Designing a nanobody against a bacterial RNA methyltransferase

Target, a bacterial RNA methyltransferase or possibly one domain of it: MAYNEHLAGKVEALLREKPGFTMKKMFGGVGFLLHGNMACGVLSNDLIVRVGPQNYEKYLTLPEAREFDTSGRPMKGWVMVSFEGENKKPDLEIWVQRSAEFALGLPPKCSR

Starting nanobody: EVQLVESGGGLVQAGGSLRLSCVASGITVGSYVMAWYRQPPGNERDWVATIYGETLNYADSVKGRFTVSRDNAKNTLYLQMNSLEPEDTATYYCWDNRKNIWGQGTLVTVSS

Folding the sequences together gives this model.
Amino acid sequence: MAYNEHLAGKVEALLREKPGFTMKKMFGGVGFLLHGNMACGVLSNDLIVRVGPQNYEKYLTLPEAREFDTSGRPMKGWVMVSFEGENKKPDLEIWVQRSAEFALGLPPKCSR
Amino acid sequence: EVQLVESGGGLVQAGGSLRLSCVASGITVGSYVMAWYRQPPGNERDWVATIYGETLNYADSVKGRFTVSRDNAKNTLYLQMNSLEPEDTATYYCWDNRKNIWGQGTLVTVSS
Repeated sequence: MAYNEHLAGKVEALLREKPGFTMKKMFGGVGFLLHGNMACGVLSNDLIVRVGPQNYEKYLTLPEAREFDTSGRPMKGWVMVSFEGENKKPDLEIWVQRSAEFALGLPPKCSR
Repeated sequence: EVQLVESGGGLVQAGGSLRLSCVASGITVGSYVMAWYRQPPGNERDWVATIYGETLNYADSVKGRFTVSRDNAKNTLYLQMNSLEPEDTATYYCWDNRKNIWGQGTLVTVSS
């Protein structure tokens, strides 16, 4: 199983009524875009969140967030938030909103 | 409760100017992503401009003619529209990302 479809469905529900919403199947996961800019994605049981370079180090101080690293080098501006397990769960709505704020602050790649 | 109320629309001849206002209540203008959209008659709603802190983005079709600004004391977002063209005829909407809230819209009609 490449990604948690239940988690992806919850992310979709939070974003689908925002203007410019689209989804893109990616290798191993699914990405969520606003006006053509990636906001977040789901890979395995993790939310991959685009928070941007200015907020990156601040959000990495939070216990639920860690570096998103695909090749031994962290991607600055992106954090990984795990939703696996029975421990205190991160607030999905807050993390998705943070990604939407960043993506919508970028110049749109499409007007719709 | 969050509410956005647009005003300032009307009938104007091509080459004219209008300033639209979006008065917000229940949220503070300028701290989060807000945007102007427009819906031409019989068409889908199109992105016009975004404000996010000090960052401003404009659709190519309105660059150089439209300006977004805000007045924090009045909690109001503005859209200054200059050099209006008949293709600018639309209902203009103010939108807040945080609550995914739309105003009721204000009609702008540009006659040639």

The site combines a helical face of the target (Q97, A100, E101, L104, G105) with loop residues: E17, K18, P19, H35, Q54 and, past the helix, L106, P107, P108 and S111. Residues are numbered sequentially along each chain, not by an antibody scheme. Structures and effects alike come from computation, not from experiment.

Each design is made from, and compared with, the current lead. At first this is the starting nanobody, which cannot be placed on the target with confidence.

1. G30S, in the binder's CDR1, leaves predicted affinity about the same. Serine adds a small polar side chain and restricts the backbone more than glycine does. Neither version has a reliable pose, so no contact can be assigned to the position. The starting nanobody remains the current lead.

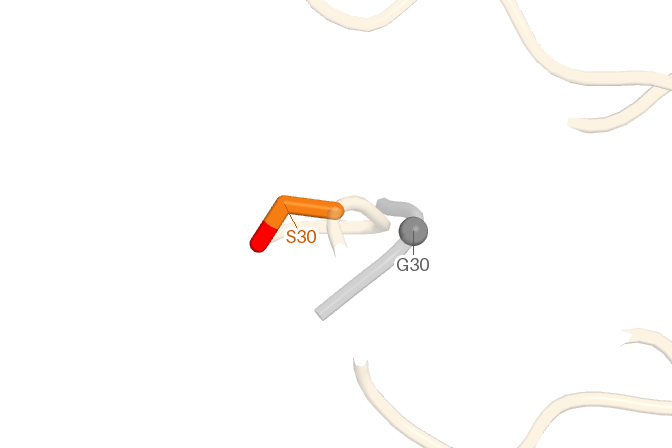
G30S, with no target residue near enough to draw; close-ups show the old side chain in gray, the new one in orange and target residues in blue. Here and below, any dashes link polar atoms that lie close in one sampled model; the description keeps to bonds found in a majority of the models.

2. With Y52L, in CDR2, the nanobody is predicted to bind worse. Leucine replaces an aromatic ring and its hydroxyl with a branched hydrocarbon. The placement is uncertain before and after, so contacts cannot explain the loss. Y52 stays.

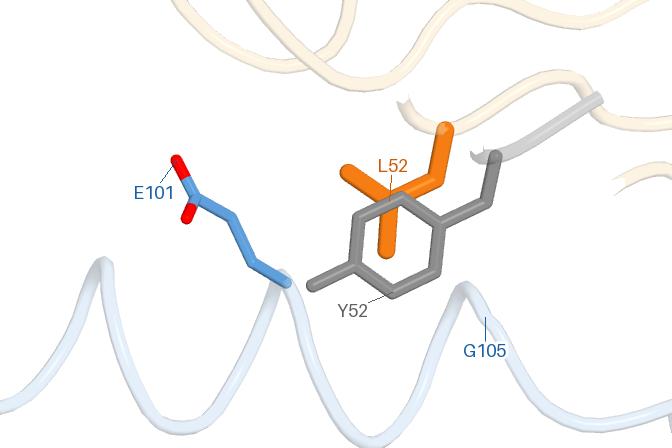
Y52L, with target residues E101 and G105.

3. W95L, in CDR3, makes little difference to predicted affinity. The side chain stays hydrophobic but gives up the broad indole surface. With the binding mode still unresolved, this says little about what the position needs, and the mutation is not carried forward.

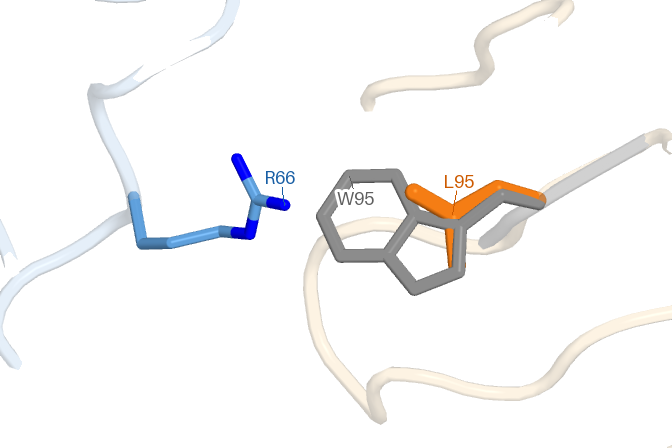
W95L, with the old binder laid onto the new pose and target residue R66 drawn.

4. Predicted affinity is lower for N97A, also in CDR3. Alanine removes an amide that can both donate and accept hydrogen bonds. That ability may matter here, but neither design has a trustworthy pose in which to identify a partner. The current lead keeps N97.

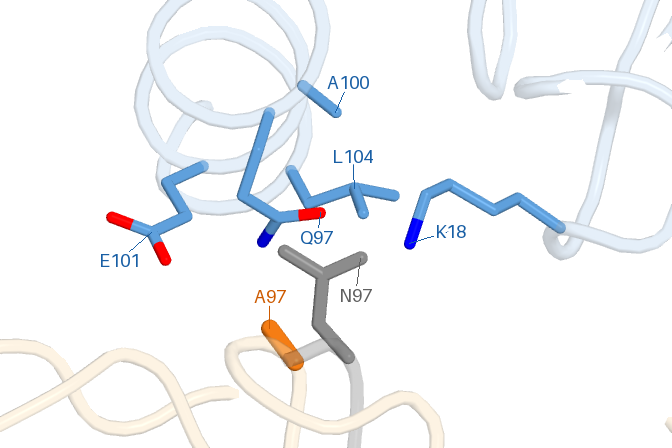
N97A, with target residues K18, Q97, A100, E101 and L104.

5. V33F, in CDR1, is predicted to bind worse. A compact side chain becomes a large, rigid ring. Extra hydrophobic surface helps only where there is room for it, so crowding is one possibility, though there is no dependable pose to confirm it. Valine is retained.

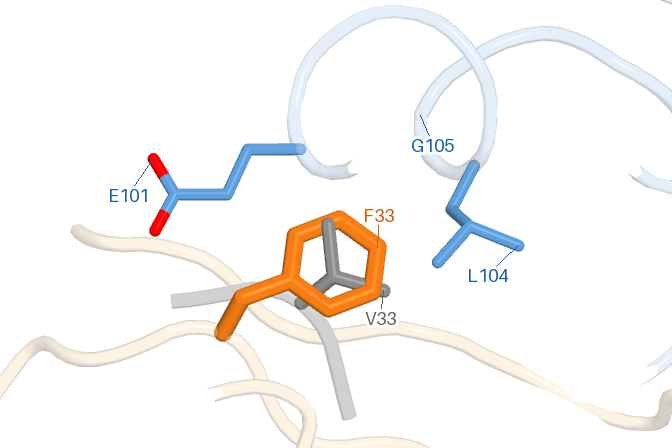
V33F, with target residues E101, L104 and G105.

6. For Y32S, in CDR1, predicted affinity is higher. The nanobody now settles into a credible pose, in which its S32 just grazes target E101. So faint a contact is unlikely to account for the gain. More plausibly, removing the bulky ring lets CDR1 approach the helix. The Y32S design becomes the current lead.

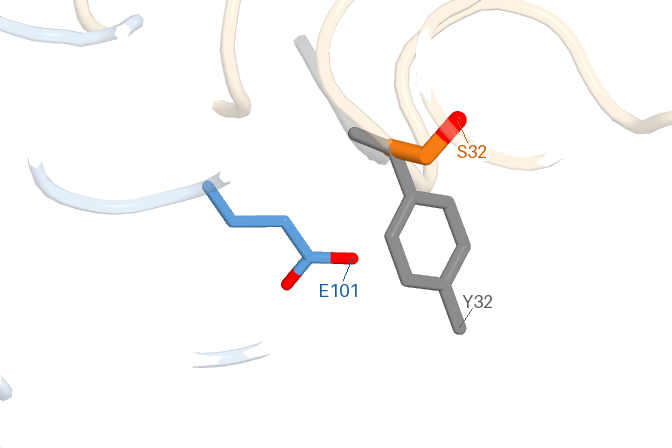
Y32S, with target residue E101.

7. The CDR2 mutation G53L is predicted to bind better. Neither glycine nor leucine makes a consistent contact with the target here. The new interaction appears in CDR3, where binder R98 forms a salt bridge with target E101. The effect therefore seems indirect, perhaps through the shape of CDR2 or the seating of the whole nanobody. The current lead is now Y32S/G53L.

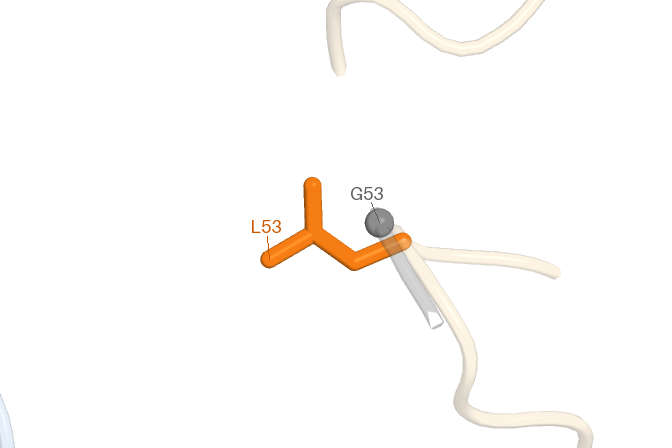
G53L, with no target residue near enough to draw.

8. T50I, in CDR2, gives no appreciable change in predicted affinity. Threonine only brushes target L104, whereas the longer, nonpolar isoleucine lightly reaches H35 and P108 as well, and binder N57 gains contact with P108. In exchange, binder D46 loses its salt bridge to R112, binder W47 leaves S111, and binder N100 loses its hydrogen bond to the E17 backbone. Gains and losses appear to cancel, and the current lead is unchanged.

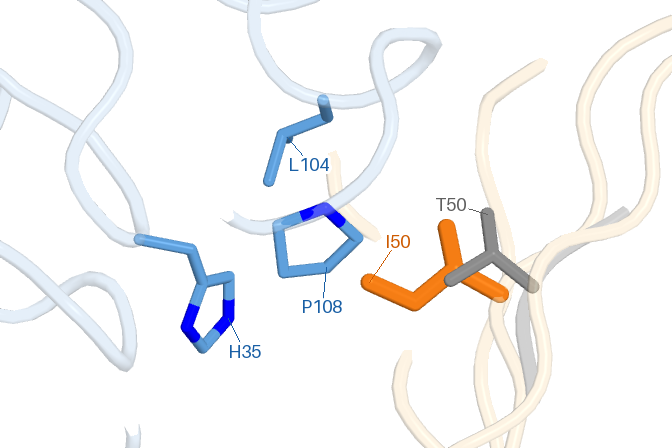
T50I, with target residues H35, L104 and P108.

9. Predicted affinity falls with T50V. Valine has nearly the shape of threonine, with a methyl in place of the hydroxyl, and makes the same marginal contact with target L104. The contacts do not explain the drop. One reading is that valine gives up the hydroxyl without gaining the reach of isoleucine. The mutation is discarded.

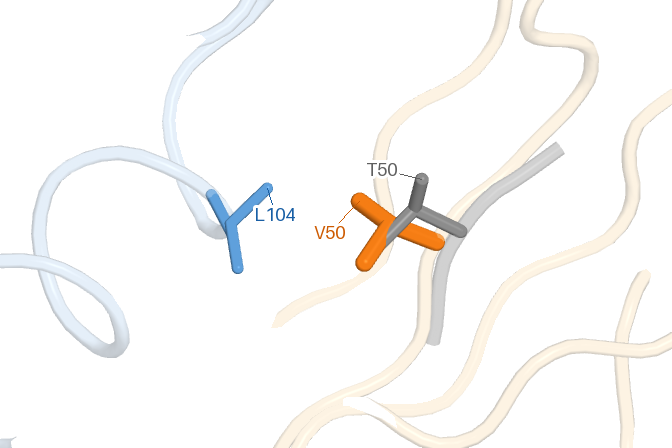
T50V, with target residue L104.

10. V33T is predicted to bind far worse. In the current lead, binder V33 rests against E101 and L104 on the target helix. With threonine, the nanobody no longer has a reliable pose. Since the two side chains are similar in size, the likely cost is burying a hydroxyl in a nonpolar contact. Together with V33F, this suggests that the position needs to be both compact and hydrophobic, and V33 stays.

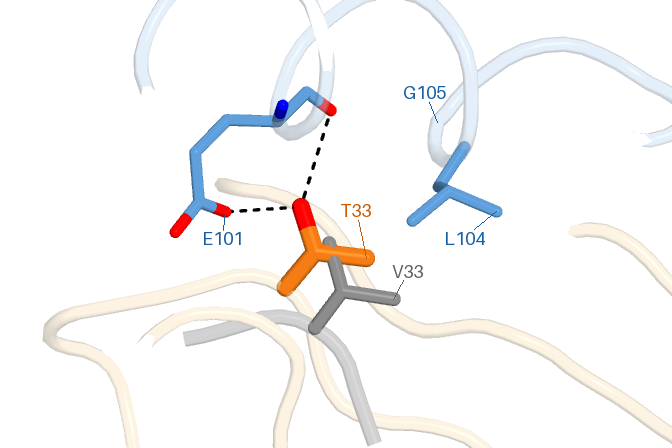
V33T, with target residues E101, L104 and G105.

11. With Y52P, predicted affinity is lower. The binder's tyrosine lies against target E101 and hydrogen-bonds to it, while proline gives up these interactions and meets G105 instead. Proline also constrains the backbone and lacks an amide hydrogen, so the loss could reflect the shape of CDR2 as well as the altered contacts. The current lead stands.

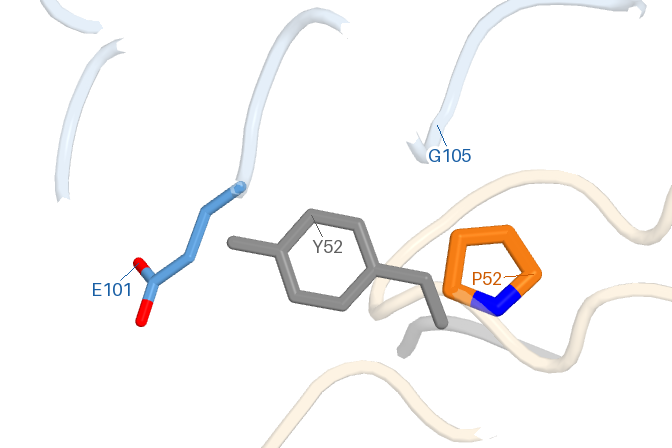
Y52P, with target residues E101 and G105.

12. N57Y, in CDR2, is predicted to bind about as well as the current lead. Asparagine hydrogen-bonds to the backbone of target G105 and sits against P107. Tyrosine preserves both interactions and spreads over G105 and L106 too. The wider contact brings no clear benefit, which suggests that the hydrogen bond matters more than added surface. N57 is kept.

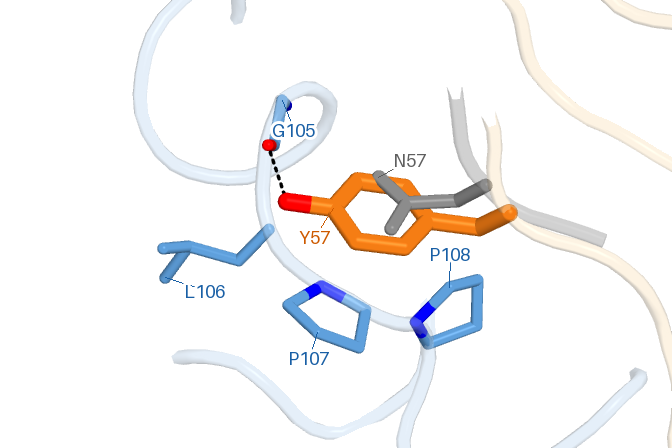
N57Y, with target residues G105, L106, P107 and P108.

13. N57V lowers predicted affinity, and the pose becomes uncertain. Valine's side chain cannot form a hydrogen bond like the one asparagine makes to the target's G105 backbone. Backbone carbonyls at the end of a helix often lack partners, which may explain why asparagine and tyrosine, both donors, suit this position and valine does not. The mutation is dropped.

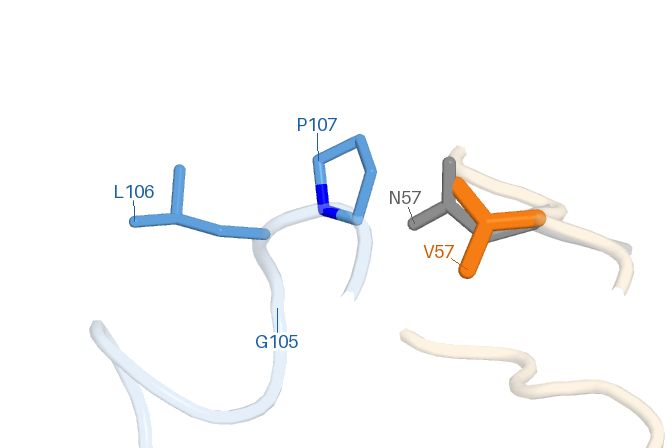
N57V, with target residues G105, L106 and P107.

14. Predicted affinity is far lower for N100K, in CDR3. Binder N100 hydrogen-bonds to the backbone of target E17 and lies against K18, but the lysine variant cannot be placed reliably. A long, positive side chain beside K18 probably brings repulsion and a poor fit. The hydrogen bond alone is an unlikely explanation, since design 8 loses it at no net cost. N100 remains.

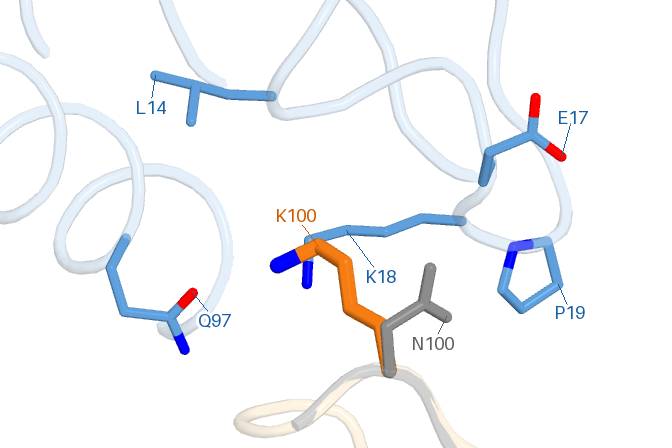
N100K, with the variant laid onto the earlier design's pose and target residues L14, E17, K18, P19 and Q97 drawn.

15. Y52A is predicted to bind far better. Alanine gives up tyrosine's hydrogen bond and packing with target E101 and only skims G105. Elsewhere, binder T55 gains a hydrogen bond to the G105 backbone, while binder E44 loses contact with R112. A small side chain may let CDR2 settle against the end of the helix, something the bulkier leucine and the constrained proline might not allow. A residue can thus make good-looking contacts and still hold a design back. Y32S/Y52A/G53L becomes the current lead.

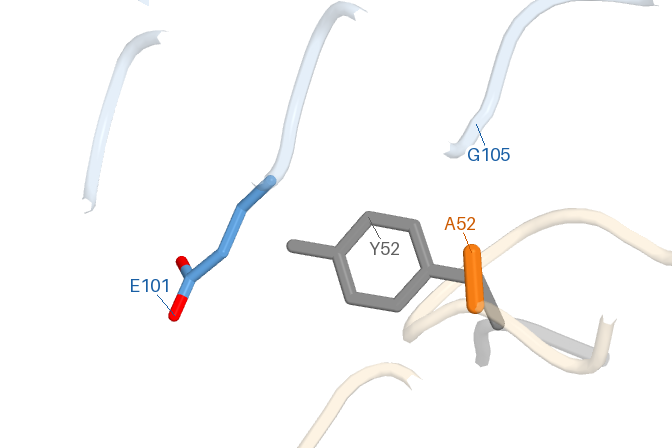
Y52A, with target residues E101 and G105.

16. T50I, now made alongside A52, gives higher predicted affinity. Isoleucine again extends the faint contact with target L104 to H35 and P108, and binder N57 again gains P108. This time binder W47 also comes to rest against H35. Binder D46 loses its salt bridge to R112, and W47 loses a backbone hydrogen bond with S111. The mutation is neutral in design 8, which differs only in having Y52, so its value depends on that neighbor, perhaps because alanine permits a closer fit. T50I is carried forward.

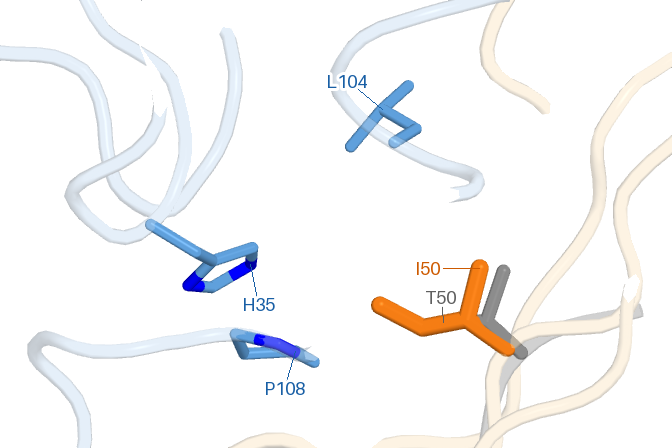
T50I in the design carrying A52, with target residues H35, L104 and P108.

The best design overall is Y32S/T50I/Y52A/G53L. It has a confidently modelled interface and is predicted to bind far better than the starting nanobody.

Its sequence is: EVQLVESGGGLVQAGGSLRLSCVASGITVGSSVMAWYRQPPGNERDWVAIIALETLNYADSVKGRFTVSRDNAKNTLYLQMNSLEPEDTATYYCWDNRKNIWGQGTLVTVSS

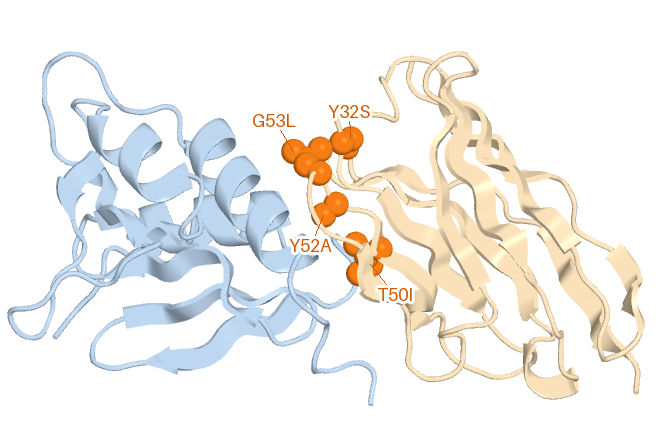
The whole final complex, with the target in pale blue, the binder in pale orange and the side chains that differ from the start as orange spheres.

On the target helix, the predictions favor nonpolar cover for L104 and a positive partner for E101. Binder V33, W95 and N97 lie against L104, with V33 also meeting E101, while R98 forms the salt bridge to E101 and contacts Q97. At the end of the helix, they favor hydrogen bonds to the G105 backbone, supplied by binder T55 and N57, the latter also resting on P107 and P108.

The target's other loops meet aromatic and neutral polar side chains. Binder W95, Y37 and W102 surround P19, Y37 hydrogen-bonds to H35, and W47 lies against H35 and P108. Target K18 is met by W95, N97 and N100, with N97 providing hydrogen bonds. Several of these binder residues, including the framework aromatics, are never mutated, so their roles rest on the modelled structure alone.

The favored mutations themselves touch the target lightly or not at all and seem to work by improving the fit: small side chains at binder positions 32 and 52, leucine at 53, and isoleucine at 50 once 52 is alanine. Contacts with target S111 and R112 appear expendable. The predictions argue against a polar or bulky residue at 33, valine at 50 or 57, leucine or proline at 52, alanine at 97, and lysine at 100, beside the target's own K18.